The binder covers a mostly helical surface on a bacterial methyltransferase domain-containing protein. Tyrosine, proline and isoleucine side chains form a nonpolar patch there, bordered by charged and polar residues, a loop asparagine and two aromatic residues at the end of the chain.

The target sequence, which may be one domain of the protein, is: MKHIRKLYEHLGVDKYYKDYGNQYQNPHNQQIEELITKNKNRLDYSSVLDFCAGGGEISWVLQELGYTSFTGSDPYTHQLYKKNLAQQCYQWSFDDVIKGKLTGKYSCIISSFAMHLCDEQKLYPLVIQLFQHSKSLVILTPHKRPELENINGVELDFIDYVFTEKGKKVFLKHYKYSF

The starting design, a 64-residue minibinder, is: MSIDEEDLTEEQKKFLKRFKNYFLNVVKYIEKYGGSDKNKPEAIEIAFVLFIKLLENFLKFFKK

Modelled complex:
């Protein structure tokens, strides 16, 4: 409550509504934590980009696990991420990434519940650009789609999952860029 | 000299496989979206940006 009021005062009503309208309303925070933790010995978290980071749910787990090199990216919540995590968060949109504005090299790019927001015709060039910055892309999603295996050089390495309280699956899909 | 199957190092061969795959992915994108009357201008612009990025990576790699 104190934190929410302070944030409200700093960000203003309109931005608070856009940025915090869904704060703590990601119903999958537990599943995100379980999946990221469960797979820490199979994935390289040494330099992570939390892509479409939202409030930083993935980054919180990485921080709890003791990792110190992670960066966010979200066109709408980048200021909230910076406040919550005390880490860099870039304001890159999907179009910004497609146009080549993404910088850095990462051991892993992780994105939760966001890739379905990318227009179908833009998903392919988005993924092509992400793989210029990492050989490892991790997608957390309740969906079996998208199927990124159709992109040359991209391989689905493994799928893991956990269950929600309602018995529905949340997947972790690890894609590798093979060269 | 022994049989010399390639003039390229292993690192260079790996880069050229990535270059080829990237190029083919851009061609595949154009084939899928470049014929649409409504999407064609945007798809061509995106393909151009992707090709420019590919060429930049090529130059950077071979400049050592």
């Amino acid at each position: 409550m104190k934190h929410i009021r302070k944030l409200y005062e700093h960000l203003g009503v309109d931005k608070y509504y856009k940025d915090y309208g869904n704060q703590y309303q990601n119903p999958h925070n537990q599943q995100i934590e379980e999946l990221i933790t469960k797979n820490k010995n199979r994935l390289d978290y040494s330099s992570v980009l939390d892509f479409c980071a939202g409030g930083g749910e993935i980054s919180w787990v990485l921080q709890e696990l003791g990792y110190t090199s992670f960066t966010g990216s979200d066109p709408y919540t980048h200021q909230l991420y910076k406040k919550n995590l005390a880490q860099q968060c870039y304001q890159w949109s999907f179009d910004d990434v497609i146009k080549g504005k993404l910088t850095g090299k990462y051991s892993c790019i992780i994105s939760s519940f966001a890739m379905h927001l990318c227009d179908e015709q833009k998903l392919y060039p988005l993924v092509i650009q992400l793989f210029q910055h990492s050989k490892s892309l991790v997608i957390l999603t309740p969906h079996k789609r998208p199927e990124l295996e159709n992109i040359n050089g991209v391989e689905l390495d493994f799928i893991d999952y956990v269950f929600t309280e309602k018995g529905k699956k949340v997947f972790l899909k690890h894609y590798k860029y093979s060269f | 000299m022994s049989i010399d199957e390639e003039d390229l190092t292993e690192e260079q061969k790996k880069f050229l496989k990535r270059f080829k795959n990237y190029f083919l992915n851009v061609v595949k994108y154009i084939e899928k979206y470049g014929g649409s009357d409504k999407n064609k201008p945007e798809a061509i612009e995106i393909a151009f940006v992707l090709f420019i990025k590919l060429l930049e990576n090529f130059l950077k790699f071979f400049k050592k």

The nonpolar patch comprises target I98, Y124, P125 and I128. Around it lie target D95, K99, Q121, K122, Q129 and Q132 in helices, Y177 in a strand, and N152, G153 and F179 in loops.

All structures and binding effects here are predictions from evaluating modelled interfaces, and none is measured. Each step makes one or more substitutions in the parent sequence, the best design so far. The first parent sequence is the starting design, which has no reliable placement on the target.

## Step 1: R18->I

R18->I, in binder helix 1, is predicted to leave binding about the same. A branched hydrocarbon replaces a long cationic side chain, but neither version docks convincingly, and R18 stays.

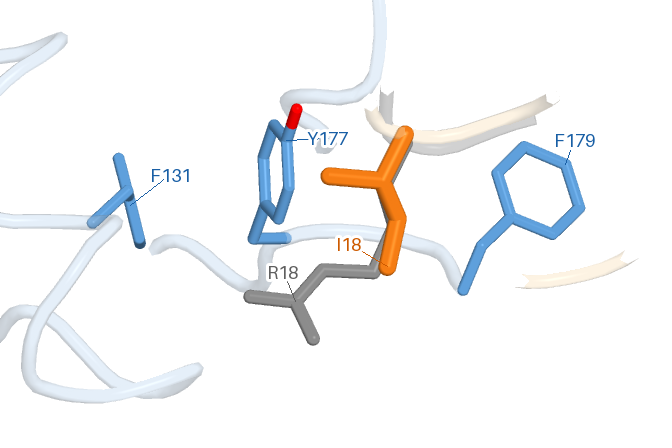
R18->I near target F131, Y177 and F179, with the old side chain in gray, the new one in orange and target residues in blue. Dashes in these pictures mark polar contacts in a single prediction; only those that persist from model to model count as bonds in the text.

## Step 2: Y33->R

Y33->R, also in helix 1, is computed to be unfavorable. It trades an aromatic ring for a flexible positive charge. With both poses uncertain, no particular contact explains the loss, and Y33 is kept.

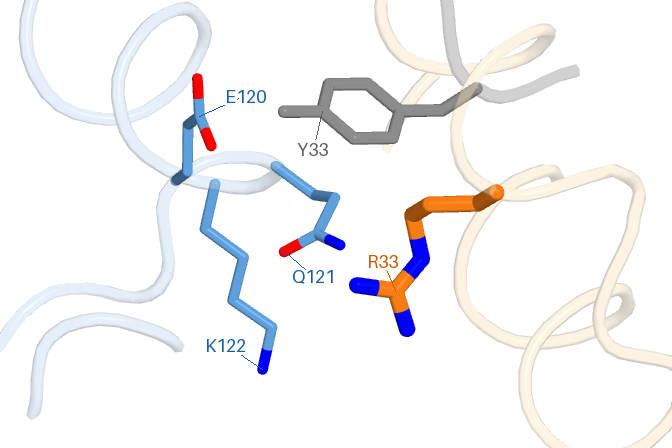
Y33->R beside target E120, Q121 and K122.

## Step 3: Y33->F

Y33->F is computed to be neutral and is not adopted. The pose remains unsettled, but the contrast with arginine suggests that the ring matters more here than its hydroxyl.

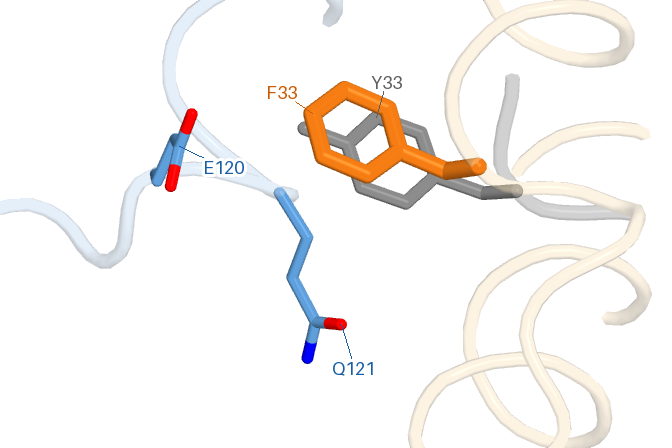
Y33->F beside target E120 and Q121.

## Step 4: Y29->L

Y29->L, in helix 1, gives a poorer predicted binder and is dropped. Leucine is nonpolar but lacks tyrosine's broad ring and hydrogen-bond donor. Either could matter, though there is no dependable interface to inspect.

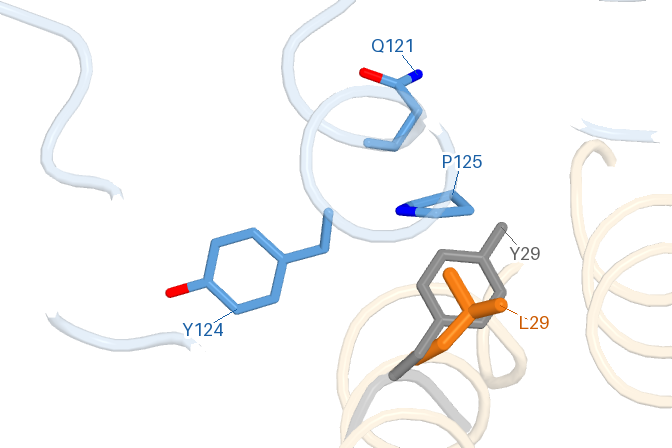
Y29->L with target Q121, Y124 and P125.

## Step 5: R18->F

With R18->F, binding is expected to be essentially unchanged. An aromatic ring does no more to settle the binder than isoleucine does, so the parent sequence keeps R18.

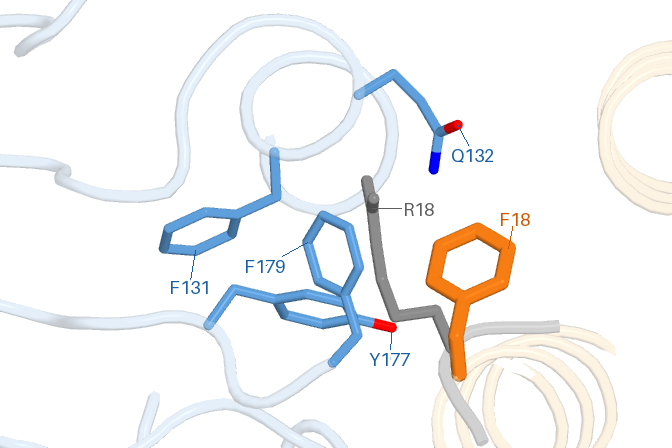
R18->F with target F131, Q132, Y177 and F179.

## Step 6: K28->R, N39->Y and E42->I

K28->R in helix 1, with N39->Y and E42->I in helix 2, is predicted to weaken binding. Two polar side chains become more hydrophobic without establishing a clear binding mode. The three effects cannot be separated, and all three substitutions are discarded.

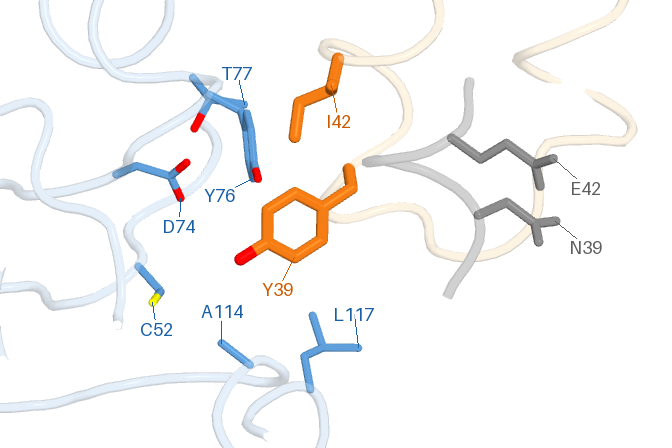
N39->Y and E42->I near target C52, D74, Y76, T77, A114 and L117, with the old binder laid onto the new pose.

## Step 7: Y29->R, N39->D and L50->A

The variant with Y29->R, N39->D and L50->A is expected to be a weaker binder and is set aside. It adds two charges while removing a ring from helix 1 and nonpolar bulk from helix 2. Lost packing surface is a possible cause, but the placement is too uncertain to tell.

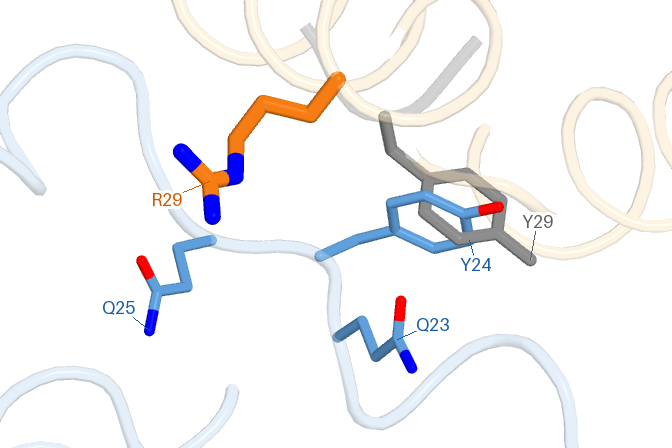
Y29->R near target Q23, Y24 and Q25, with the old binder laid onto the new pose.

## Step 8: K28->D, Y33->E and I46->L

Together, K28->D, Y33->E and I46->L are computed to be unfavorable. Helix 1 becomes more acidic, and a nonpolar side chain in helix 2 changes shape. Losing the ring at binder position 33 echoes step 2, but no trustworthy pose points to a cause. None is kept.

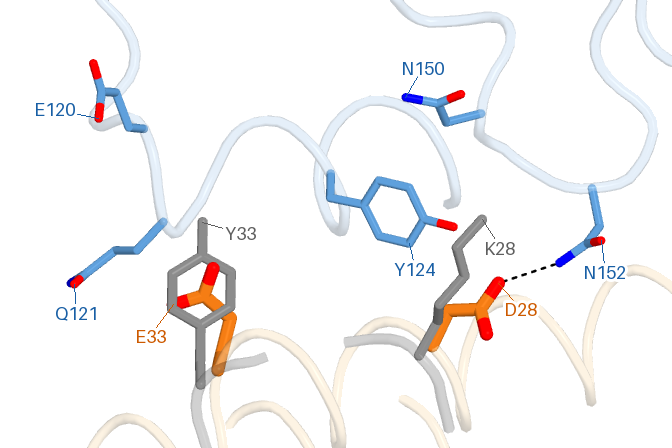
K28->D and Y33->E with target E120, Q121, Y124, N150 and N152.

## Step 9: Y22->W and L50->R

Y22->W with L50->R gives a poorer predicted binder. The pair enlarges a ring in helix 1 and puts a charge at a nonpolar position in helix 2. The docking is still unresolved, so either could be responsible, and the starting design remains the parent sequence.

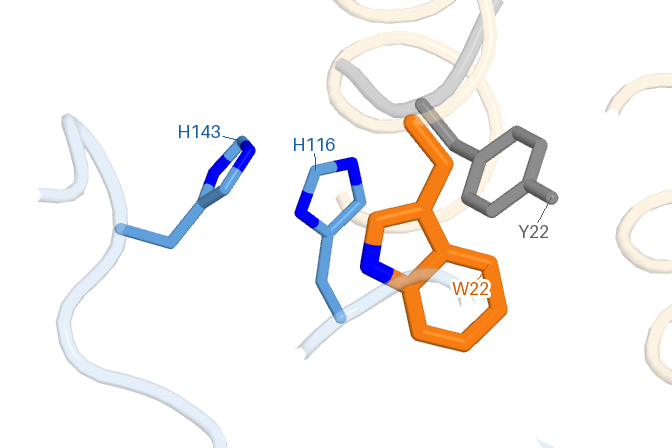
Y22->W near target H116 and H143, with the old binder laid onto the new pose.

## Step 10: N25->D

N25->D, in helix 1, is predicted to strengthen binding and is carried forward. The binder now takes a well-defined position, with D25 lying against target Y124 and N152 and hydrogen bonding to both the backbone and side chain of that asparagine.

Aspartate is nearly the same size as asparagine, but its charged carboxylate is a stronger hydrogen-bond acceptor. That plausibly suits the NH groups of the target loop and helps locate the helix.

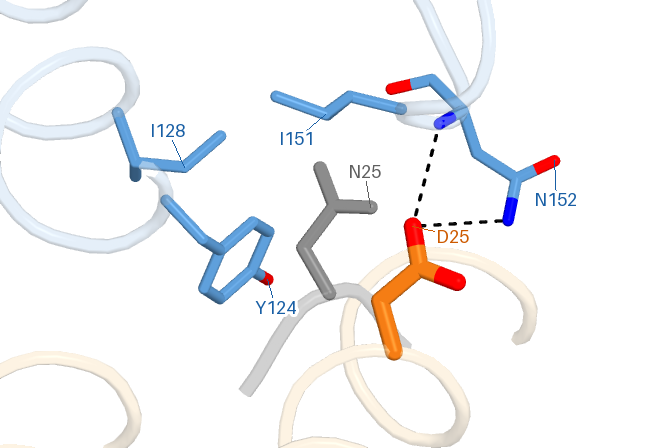
N25->D with target Y124, I128, I151 and N152.

## Step 11: Y33->Q

Y33->Q is predicted to weaken binding and is rejected. In the parent sequence, Y33 rests against target Q121, whereas the glutamine variant loses its defined pose. Alongside the arginine and phenylalanine results, this suggests that a flat ring supplies packing that a flexible polar chain cannot.

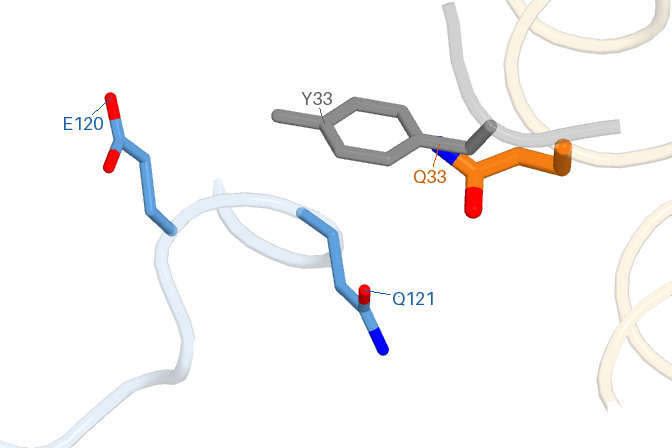
Y33->Q beside target E120 and Q121.

## Step 12: E42->S

E42->S gives a better predicted binder and enters the parent sequence. Binder E42 has mixed surroundings, forming a salt bridge with target K122 while sitting near the like charge of target D95. Serine makes no lasting target contact, and neighboring binder P41 now meets target D95 and K99. Relief of repulsion and the new packing may together outweigh the lost salt bridge.

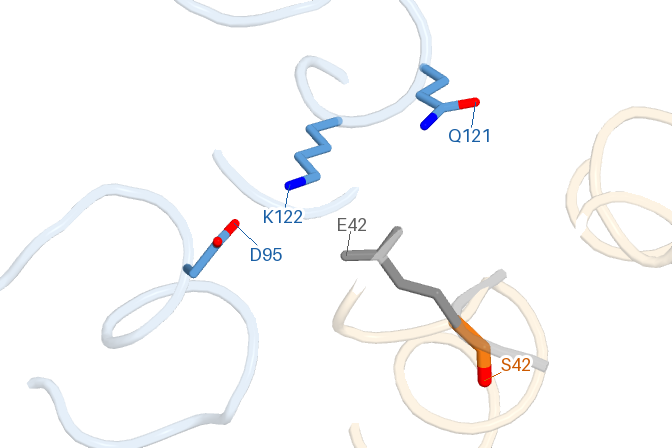
E42->S with target D95, Q121 and K122.

## Step 13: L50->P

L50->P is computed to be strongly unfavorable, so L50 stays. The leucine sits against target Y124, P125 and I128, and with proline the binder no longer has a reliable placement. Proline offers less nonpolar reach and lacks the backbone NH needed within a helix, so it probably damages both the packing and helix 2 itself.

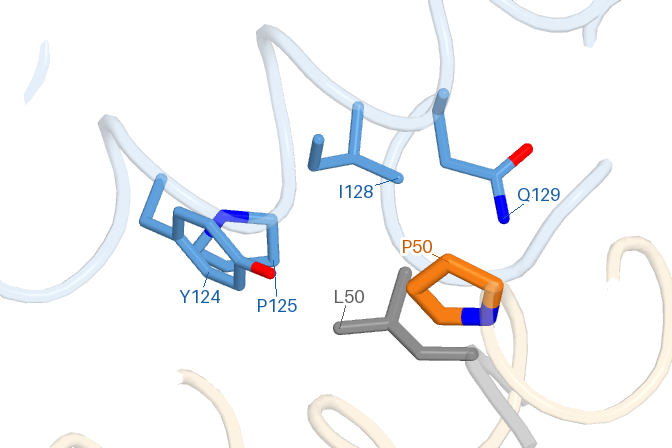
L50->P with target Y124, P125, I128 and Q129.

## Step 14: K14->E

K14->E, in helix 1, makes little difference to predicted binding and is not retained. Neither side chain engages the target consistently, which likely explains why a full charge reversal is tolerated.

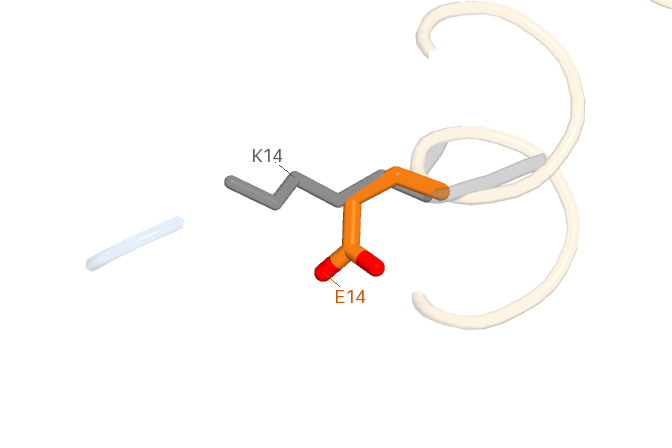
K14->E, with no target residue close enough to be drawn.

## Step 15: R18->Y

The R18->Y variant is expected to be a weaker binder, and the parent sequence stands. Binder R18 lies against target S178 and F179 and hydrogen bonds to the backbone of that serine. Tyrosine keeps only the contact with target F179, which binder Y22 and L54 both lose, although binder N39 gains one with target Q121. A looser hold on the target's terminus may explain the result.

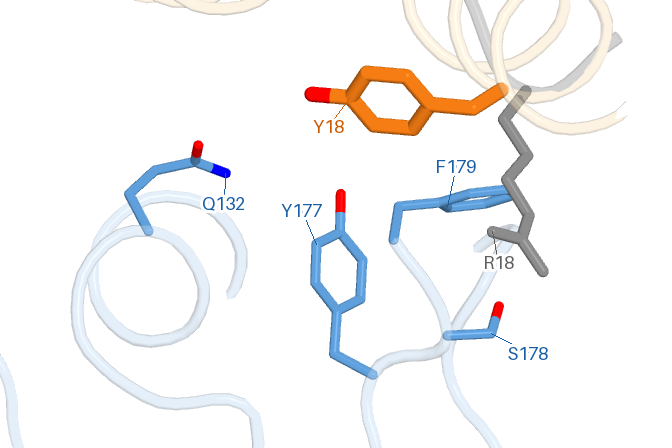
R18->Y with target Q132, Y177, S178 and F179.

## Step 16: R18->Y, Y29->W and S42->E

R18->Y, Y29->W and S42->E are jointly computed to be favorable, and all three are carried forward. Binder Y18 again gives up arginine's contacts with target S178, but here it hydrogen bonds to target Y177 and nestles against target Y177 and F179.

Binder W29 preserves tyrosine's hydrogen bond to the backbone of target Q121 and its packing against target Y124 and P125. The larger indole, which also carries a donor, may cover this patch more fully. Restoring E42 brings back both the salt bridge to target K122 and the proximity to target D95.

Elsewhere, binder K14, Y33 and E45 gain contacts with target F179, K122 and K99, respectively. Binder Y22 leaves target F179, and binder P41 leaves target D95 and K99.

R18->Y alone is unfavorable, and S42->E reverses an earlier gain, so W29 is a tempting explanation. It is never tested alone, however, and the benefit may depend on the combination.

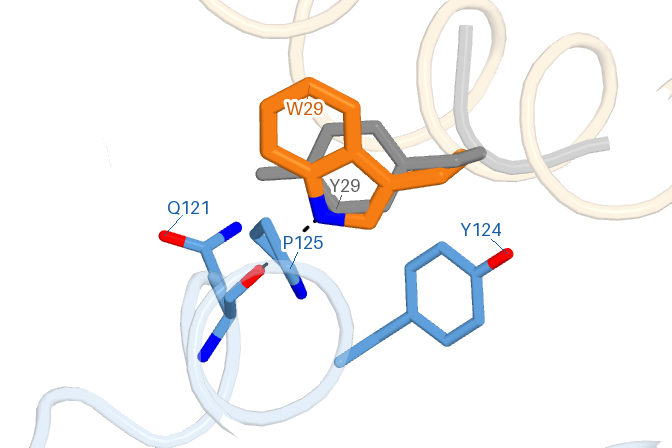
Y29->W with target Q121, Y124 and P125.

## Step 17: Y22->S and K53->Q

Y22->S with K53->Q is predicted to strengthen binding, and both join the parent sequence. In helix 1, tyrosine's contact with target I128 gives way to a serine hydrogen bond with target N152. In helix 2, Q53 keeps lysine's packing against target Q132 and adds a hydrogen bond to target Q129.

Binder Y18 now touches target G153 and bonds through its own backbone to target N152. In exchange, binder D25 loses a hydrogen bond to target N152, and binder L50 loses contact with target P125 and Q129. The small serine may let helix 1 approach the loop, while the neutral amide may suit the target's glutamines. Their separate contributions are unknown.

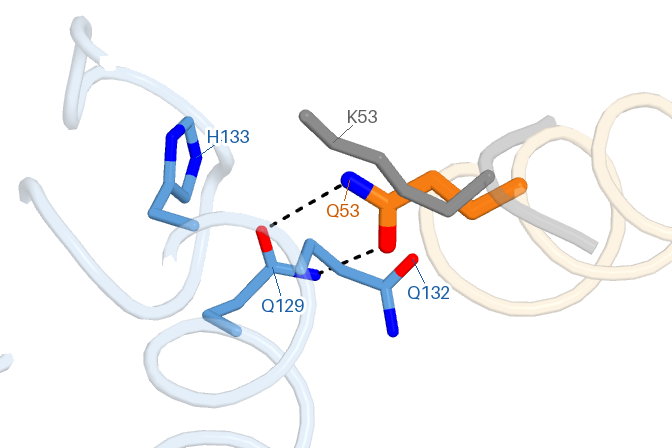
K53->Q with target Q129, Q132 and H133.

## Step 18: N57->K

N57->K, in helix 2, is computed to be neutral, so N57 stays. The asparagine hydrogen bonds to target Q132, whereas the longer lysine reaches the backbone of target F179. One polar contact appears to replace another of similar value.

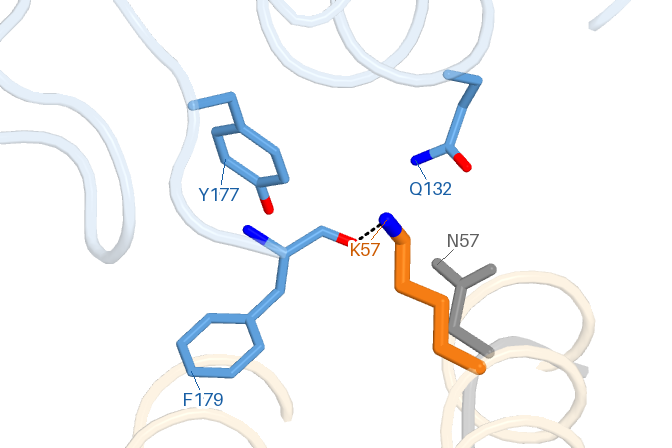
N57->K with target Q132, Y177 and F179.

## The final design

The best design comes from step 17 and is a far better predicted binder than the start, with a confidently modelled interface. It carries R18->Y, Y22->S, N25->D, Y29->W and K53->Q.

Its sequence is: MSIDEEDLTEEQKKFLKYFKNSFLDVVKWIEKYGGSDKNKPEAIEIAFVLFIQLLENFLKFFKK

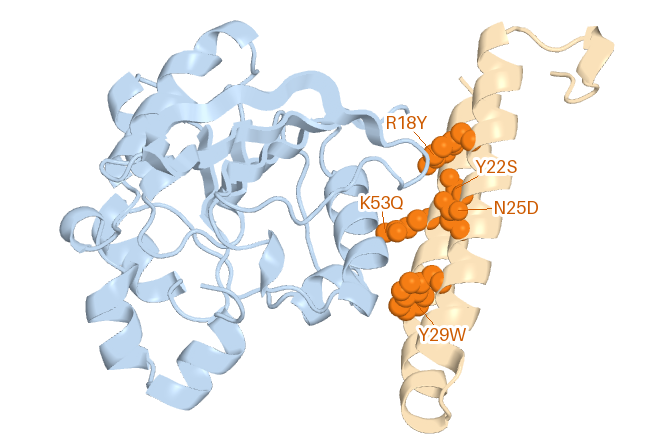
The final complex, with the target in pale blue, the binder in pale orange and side chains that differ from the start as orange spheres.

## What this target wants

The predictions favor two helices that cover the nonpolar patch and hydrogen bond around its edge. Binder V26, W29, I46 and L50 together cover target I98, Y124, P125 and I128. Position 29 appears to suit a large ring with a donor for the backbone of target Q121, position 33 an aromatic ring, and position 50 a helix-compatible hydrophobic residue. Binder F15, Y18 and F61 gather around target F179, although tyrosine at 18 is favored only in combination with other substitutions.

At the edge, the predictions favor aspartate at binder position 25, the single change that first defines the pose, though its final contact is with target Y124. Small polar S22 and neutral Q53 are favored as a pair, bonding to target N152 and Q129, respectively. Binder position 42 is a compromise between target K122 and D95, while binder positions 14 and 57 tolerate the charge changes tried.

The predictions argue against replacing the rings at binder positions 29 and 33 with nonaromatic side chains, and most strongly against proline at position 50.